Client: What surface does this minibinder cover on its target, a bacterial tautomerase?

The target sequence is MPIVTIKITGDEESPSTESKKQLISKITNVIGEVLHKNTHNLCVIIEEVPMDSYGIGGVTVRELRRRK

The 93-residue starting binder is SKPEKLADRLADLFIKEYPDLVKKYAPNGPEDGKILKKALKAVLLKAILQEGMSEKELIKNQVFIMITALIAFLTMKEMGMSSEDVDFTVKDS

In silico complex, binder last:
């Protein structure tokens, strides 16, 4: 059974509990349908990473947002 | 670039190969199609540039690439995030 990990930016960009619930439900449905497997033991993890701890190309996400 | 052109071509190919999935999960006209293609290109580019996958390997793994792209698409739509702000791992156990 697949394990799904989604790392997203947190802090000011943290999504609502309802958005996380809907995302988990929809991902579970996609995997069950495409792989034709029951999903009772499917693990879906949404991990919020602080903007100061999320680096892209050597620059934090907080800094990248400031440049925009 | 050559990786971007390959990703663009394979994105179009994979969308055509899974019409029922596209219709079910990305149904809202041209806008959903654009977002899905963007997600799929991002997954393909990562596989080419970071994993060193050839075109043949990408086609062989198209089901997992499509699943990852659908996960990315749903994350972007549900949470309003761009593909650059999200990282995805789907691992078969």
């Amino acid at each position: 059974m697949p394990i799904v990990t989604i790392k997203i930016t947190g802090d000011e960009e943290s999504p609502s509990t309802e958005s996380k619930k809907q995302l988990i439900s929809k991902i579970t449905n996609v995997i069950g349908e495409v792989l034709h497997k029951n999903t009772h033991n499917l693990c879906v993890i949404i991990e919020e990473v602080p903007m100061d701890s999320y680096g892209i190309g050597g620059v934090t996400v907080r800094e990248l947002r400031r440049r925009k | 670039s050559k990786p971007e052109k390959l990703a663009d071509r394979l994105a179009d190919l994979f969308i055509k190969e899974y019409p029922d999935l596209v219709k079910k999960y990305a149904p809202n006209g041209p806008e959903d199609g654009k977002i899905l293609k963007k997600a799929l290109k991002a997954v393909l580019l990562k596989a080419i540039l970071q994993e060193g996958m050839s075109e043949k390997e990408l086609i062989k793994n198209q089901v997992f690439i499509m699943i990852t792209a659908l996960i990315a698409f749903l994350t972007m739509k549900e949470m309003g995030m761009s593909s650059e702000d999200v990282d995805f791992t789907v691992k078969d156990s």

Consultant: It covers a largely hydrophobic face formed by a helix and the neighboring strand. The structures and binding effects here are all computed, and none comes from an experiment.

The binder's fourth helix lies along this face, from target Val34 and Leu35 at one end to Ile8 and Leu23 at the other. Its second helix meets target Val30, Glu33 and Val34, while its strand forms backbone hydrogen bonds with target Ile3, Thr5 and Lys7.

Client: What happens with isoleucine in place of Val63, in the binder's fourth helix?

Consultant: Predicted affinity stays about the same. Valine only grazes target Val34 and Leu35, and the larger isoleucine settles against Val34. That added contact brings no clear benefit, so the starting binder remains the working design, the one on which each mutant is built and judged.

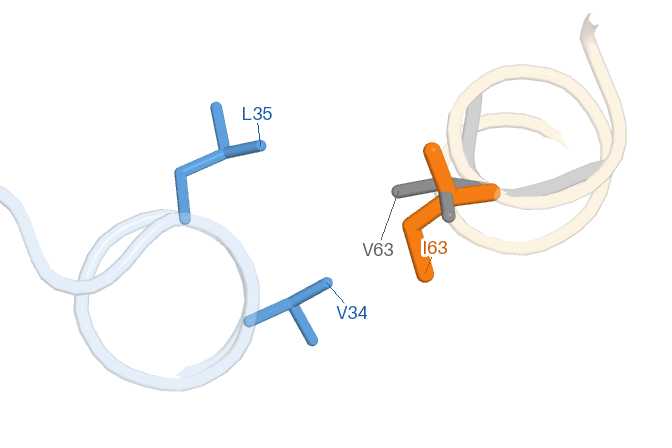
Isoleucine in place of binder Val63, with the old side chain gray, the new one orange, and target Val34 and Leu35 blue. Throughout, dashed lines are the polar contacts of just the one model drawn; only those that persist from model to model count as bonds in the text.

Client: And tryptophan in place of Asp87, on the strand?

Consultant: Computed binding hardly moves. Both residues form a backbone hydrogen bond with target Lys7, and tryptophan also leans against that lysine. The backbone pairing may matter more here than the side chain. Asp87 stays.

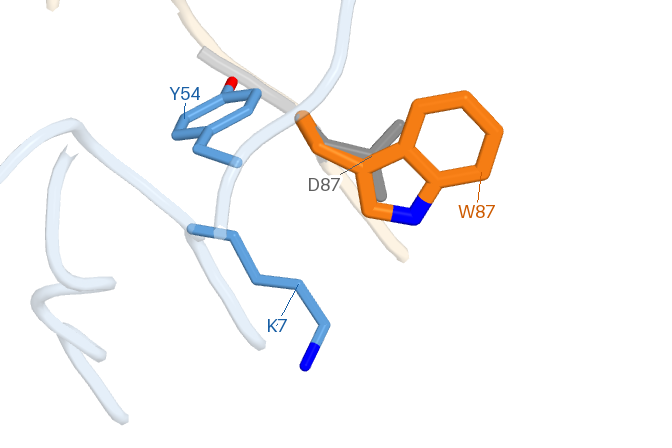
Tryptophan in place of binder Asp87, with target Lys7 and Tyr54.

Client: What about asparagine in place of Asp92, in the tail?

Consultant: It is predicted to be harmless, without helping. Aspartate brushes target Met1 and Pro2, and asparagine brushes only Pro2. Removing the charge at this lightly engaged spot seems to matter little, and the mutation is left out.

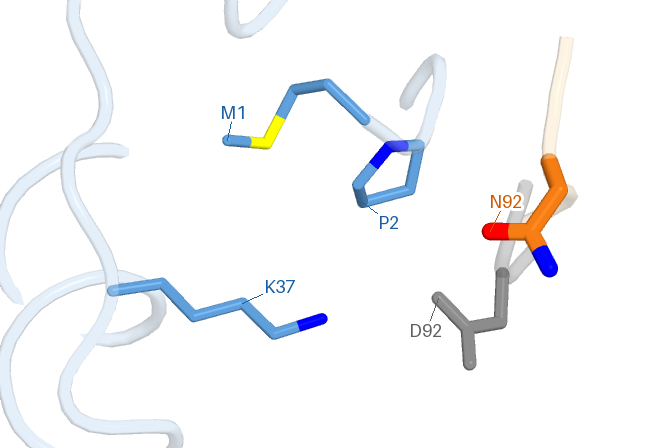
Asparagine in place of binder Asp92, with target Met1, Pro2 and Lys37.

Client: How does alanine in place of Val63 fare?

Consultant: The mutant is predicted to bind about as tightly as the working design. It keeps a faint contact with target Val34 and loses the one with Leu35, suggesting that valine contributes little there. The design is unchanged.

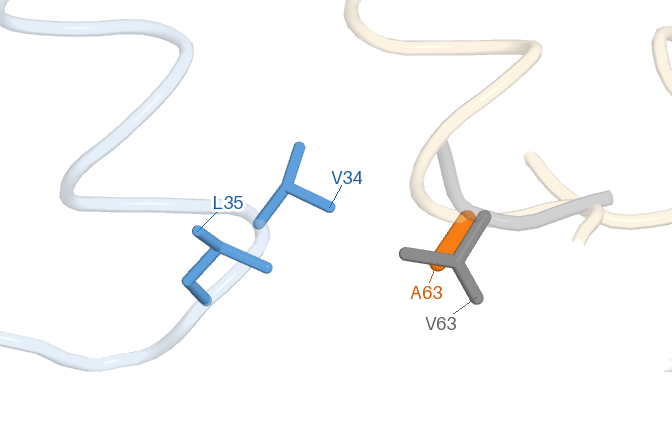
Alanine in place of binder Val63, with target Val34 and Leu35.

Client: In the second helix, what does valine in place of Tyr25 do?

Consultant: Expected affinity holds steady. Valine still rests against target Val30 but cannot make tyrosine's hydrogen bond to Glu33. Elsewhere, binder Leu74 gains contact with target Ile27. The hydrogen bond may be dispensable, or the new contact may offset its loss. Tyr25 stays.

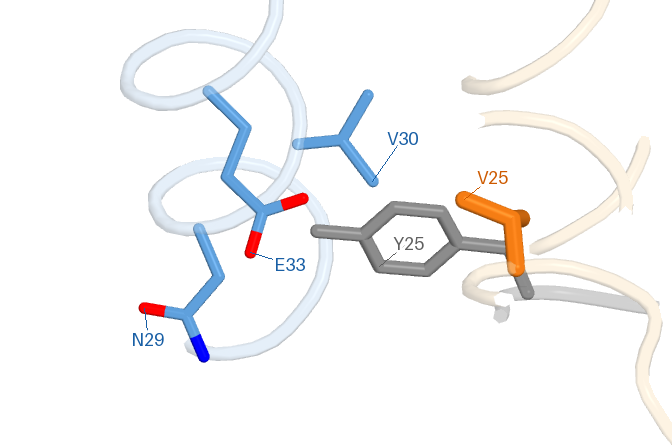
Valine in place of binder Tyr25, with target Asn29, Val30 and Glu33.

Client: And phenylalanine in place of Tyr25?

Consultant: Computed binding is again level. Without the hydroxyl, the hydrogen bond to target Glu33 disappears, while the ring lies against Asn29 and Glu33 as well as Val30. Both replacements preserve the Val30 contact, and together they suggest that the hydrogen bond is not essential. Neither is carried forward.

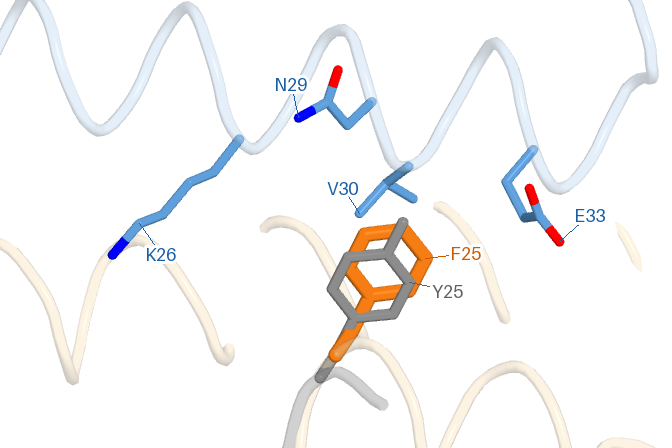
Phenylalanine in place of binder Tyr25, with target Lys26, Asn29, Val30 and Glu33.

Client: What about phenylalanine in place of Met79, in the fourth helix?

Consultant: This mutant is predicted to bind far more tightly. Methionine sits among target Ile8, Pro15, Lys20 and Leu23. Phenylalanine keeps all those neighbors and also reaches Ser19 and Ile46.

The likely explanation is that methionine leaves this mostly hydrophobic pocket partly empty. A broad aromatic ring can fill more of it, and has fewer rotatable bonds to immobilize on binding. Phe79 enters the working design.

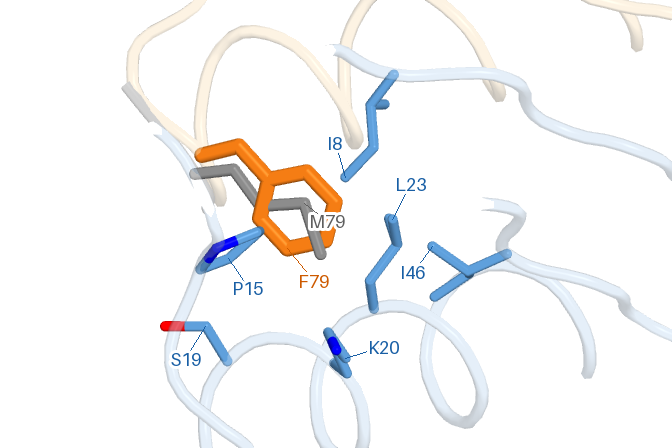
Phenylalanine in place of binder Met79, with target Ile8, Pro15, Ser19, Lys20, Leu23 and Ile46.

Client: On that background, what does alanine in place of Ile67 do?

Consultant: Predicted affinity increases. This position, further back along the same helix, touches target Val34 and Leu35 with either side chain, so the contacts alone do not explain the gain. Isoleucine may be crowded there, or alanine's greater preference for helices may help. The working design now carries Ala67 and Phe79.

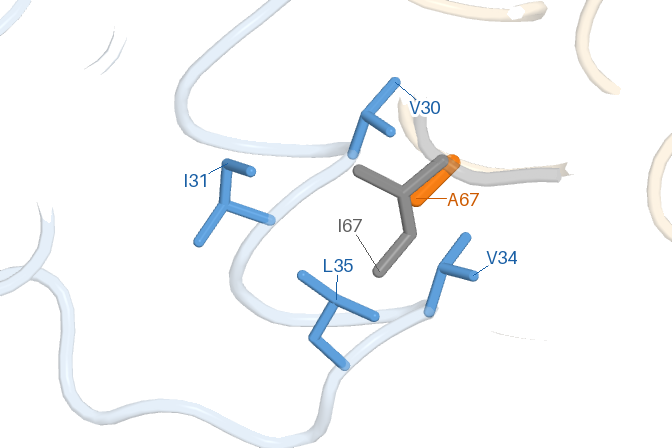
Alanine in place of binder Ile67, with target Val30, Ile31, Val34 and Leu35.

Client: How about valine in place of Phe88, on the strand?

Consultant: Computed binding goes up. Either residue lies against target Ile6, but the surroundings shift. Compared with the working design, binder Ile71 and Thr75 gain contact with Ile6, while binder Val86 loses contact with target Ile8.

Valine's branched side chain suits a strand, and its smaller size may let the binder's helix close in on Ile6. Val88 is kept alongside Ala67 and Phe79.

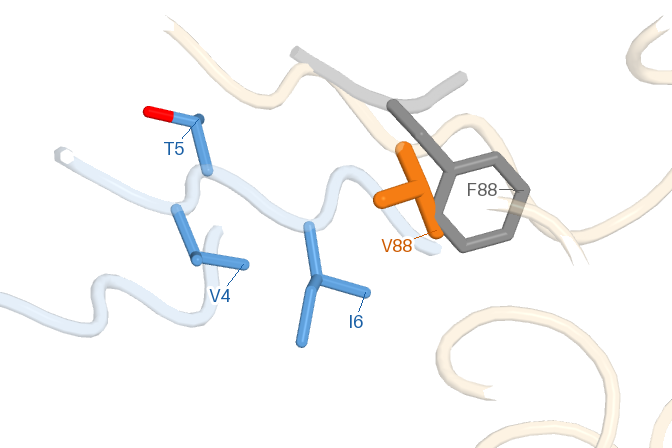
Valine in place of binder Phe88, with target Val4, Thr5 and Ile6.

Client: What follows from glutamate in place of Asp85, in the loop before the strand?

Consultant: No real change in affinity is expected. Both acids form a salt bridge with target Arg65. Glutamate trades a backbone hydrogen bond with target Thr9 for packing against it, and comes near the like charge of target Glu13. The exchange appears to gain nothing, so Asp85 remains.

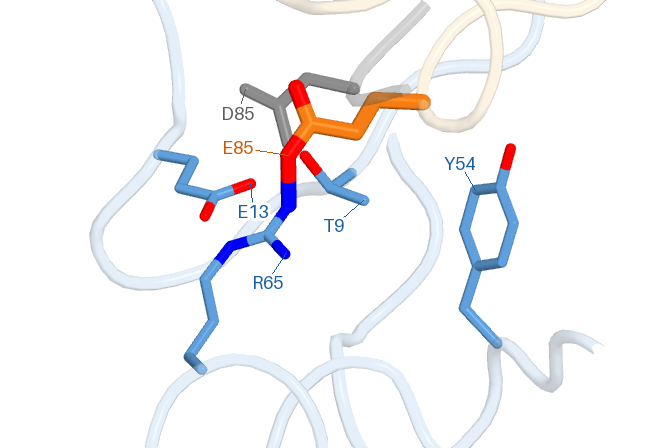
Glutamate in place of binder Asp85, with target Thr9, Glu13, Tyr54 and Arg65.

Client: And leucine in place of Val63?

Consultant: The mutation is predicted to be neutral. Where valine skims target Val34 and Leu35, leucine makes fuller contact with Val34. As with isoleucine, extra hydrophobic bulk seems to add little here, and it is not adopted.

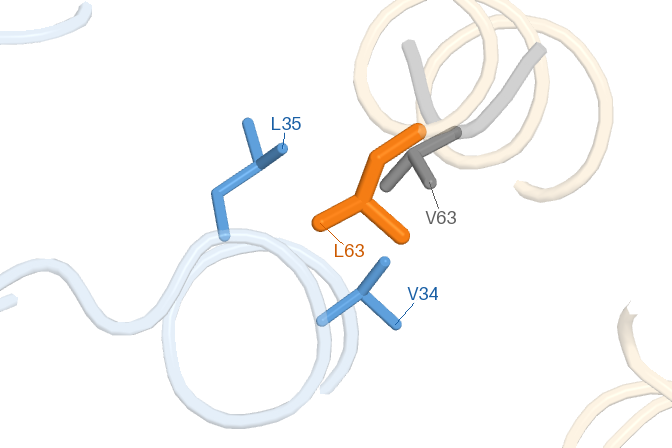
Leucine in place of binder Val63, with target Val34 and Leu35.

Client: What does valine in place of Ile71 do, in the fourth helix?

Consultant: Predicted affinity is essentially unchanged. Isoleucine spans target Val4 and Ile6 on the strand and Ile27, Val30 and Ile31 on the helix. Valine retains only Ile6 and Ile27, while binder Tyr25 gains packing against target Glu33. The contacts do not readily explain why these losses cost so little. Ile71 stays.

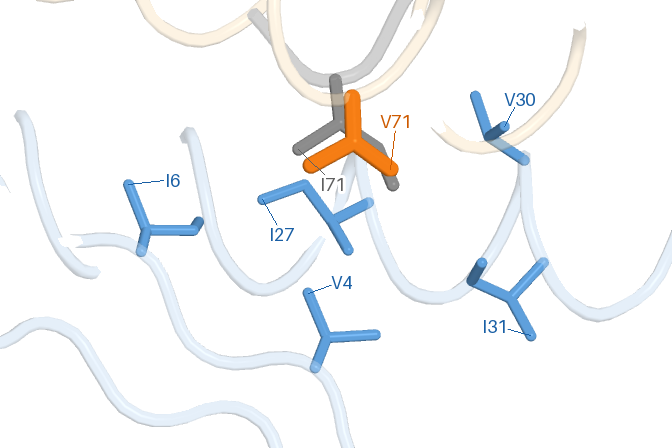
Valine in place of binder Ile71, with target Val4, Ile6, Ile27, Val30 and Ile31.

Client: How does glutamate in place of Val63 compare?

Consultant: Computed binding stays about where it is. Valine's glancing contacts give way to packing against target Val34 and a hydrogen bond with His36, while binder Thr75 loses contact with target Ile6. Position 63 thus appears to accept small, bulky and acidic residues alike. The working design keeps valine.

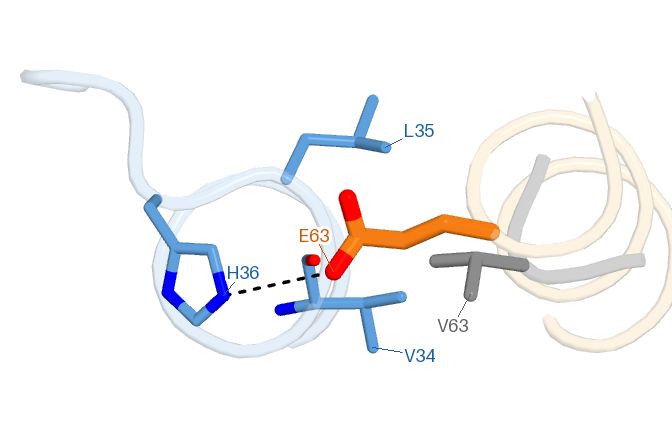
Glutamate in place of binder Val63, with target Val34, Leu35 and His36.

Client: What about tyrosine in place of Leu21, in the second helix?

Consultant: It is predicted to bind about equally well. Leucine touches target Val34, and tyrosine extends that contact to Glu33. Perhaps a ring gains little by covering a charged surface residue, compared with entering a pocket. Leu21 is retained.

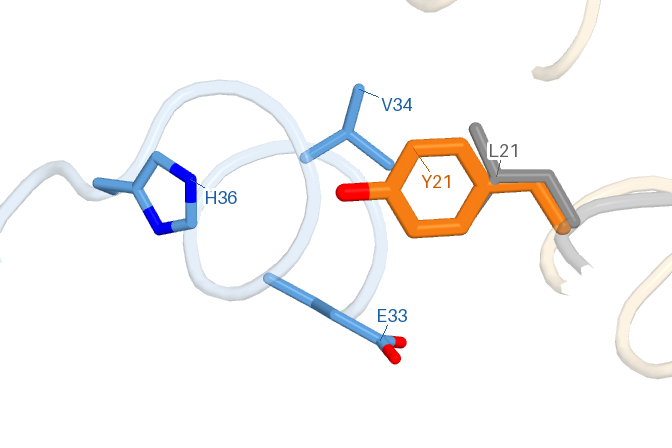
Tyrosine in place of binder Leu21, with target Glu33, Val34 and His36.

Client: And lysine in place of Thr89, on the strand?

Consultant: That is expected neither to enhance nor to reduce affinity. The backbone hydrogen bond with target Thr5 survives, although binder Thr75 loses its contact with target Ile6. Strand pairing uses main-chain atoms, which probably explains the tolerance. Thr89 stays.

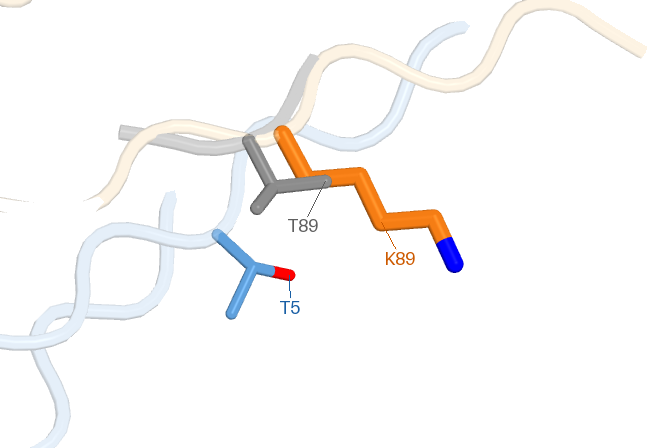
Lysine in place of binder Thr89, with target Thr5.

Client: What happens with aspartate in place of Glu84, in the loop?

Consultant: Computed binding is much the same. Glutamate's backbone hydrogen bond to target Arg65 is replaced by a salt bridge from aspartate to target Lys68. One polar interaction may simply stand in for another, and the mutation is not kept.

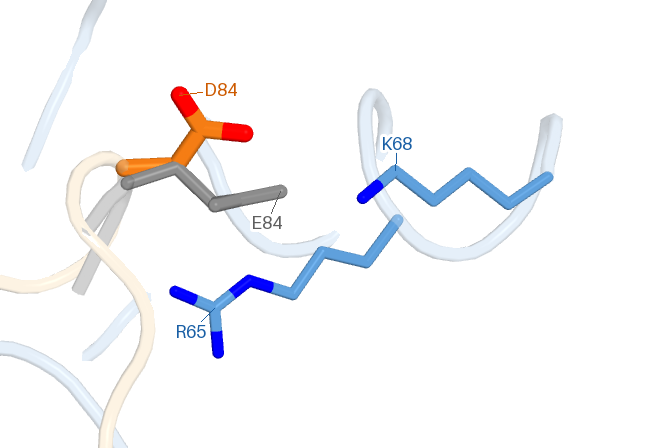
Aspartate in place of binder Glu84, with target Arg65 and Lys68.

Client: How about leucine in place of Lys91, on the strand?

Consultant: It is predicted to be harmless but no improvement. Either residue pairs with target Ile3 through the backbone, and leucine finds no new hydrophobic partner. Binder Thr75 again loses contact with target Ile6, at no evident cost. Lys91 remains.

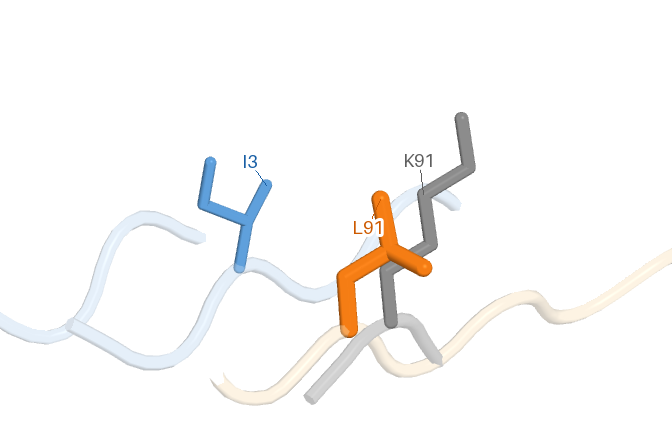
Leucine in place of binder Lys91, with target Ile3.

Client: Which design ranks best overall?

Consultant: The one combining Ala67, Phe79 and Val88, which is predicted to bind far more tightly than the starting binder.

Its sequence is SKPEKLADRLADLFIKEYPDLVKKYAPNGPEDGKILKKALKAVLLKAILQEGMSEKELIKNQVFIMATALIAFLTMKEFGMSSEDVDVTVKDS

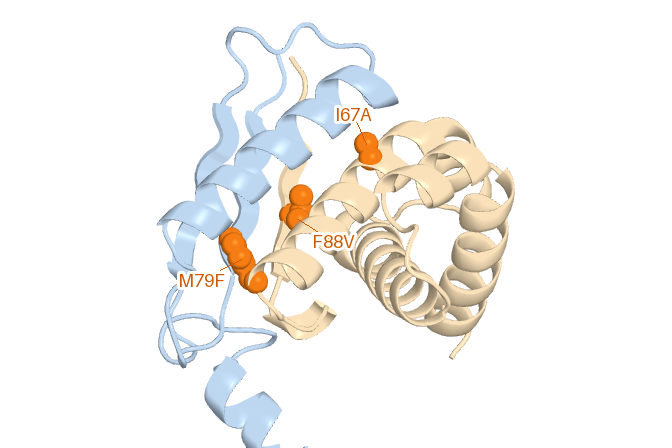
The whole complex, with the target pale blue, the binder pale orange, and the side chains of binder Ala67, Phe79 and Val88 as orange spheres.

Client: So what does this target want from a binder?

Consultant: The predictions favor hydrophobic side chains sized to each site. The largest gain comes from phenylalanine at binder position 79, in the pocket lined by target Ile8, Pro15, Leu23 and Ile46. Smaller residues do better elsewhere: alanine at 67, against target Val34 and Leu35, and valine at 88, against target Ile6. Between these sites, binder position 71 accepts isoleucine or valine.

Around that core, the favored design pairs the backbone of positions 87, 89 and 91 with the target strand, and tolerates the side-chain changes tried there. It also has salt bridges from binder Lys24, Glu78, Asp85 and Asp92 to target Glu33, Lys26, Arg65 and Lys37, respectively, though their individual worth is unclear.

The predictions argue against the bulkier isoleucine at 67 and phenylalanine at 88, and against going back to methionine at 79. They also give little reason to pursue extra contacts at binder positions 21, 63 or 87, where touching more of the target leaves computed binding about the same.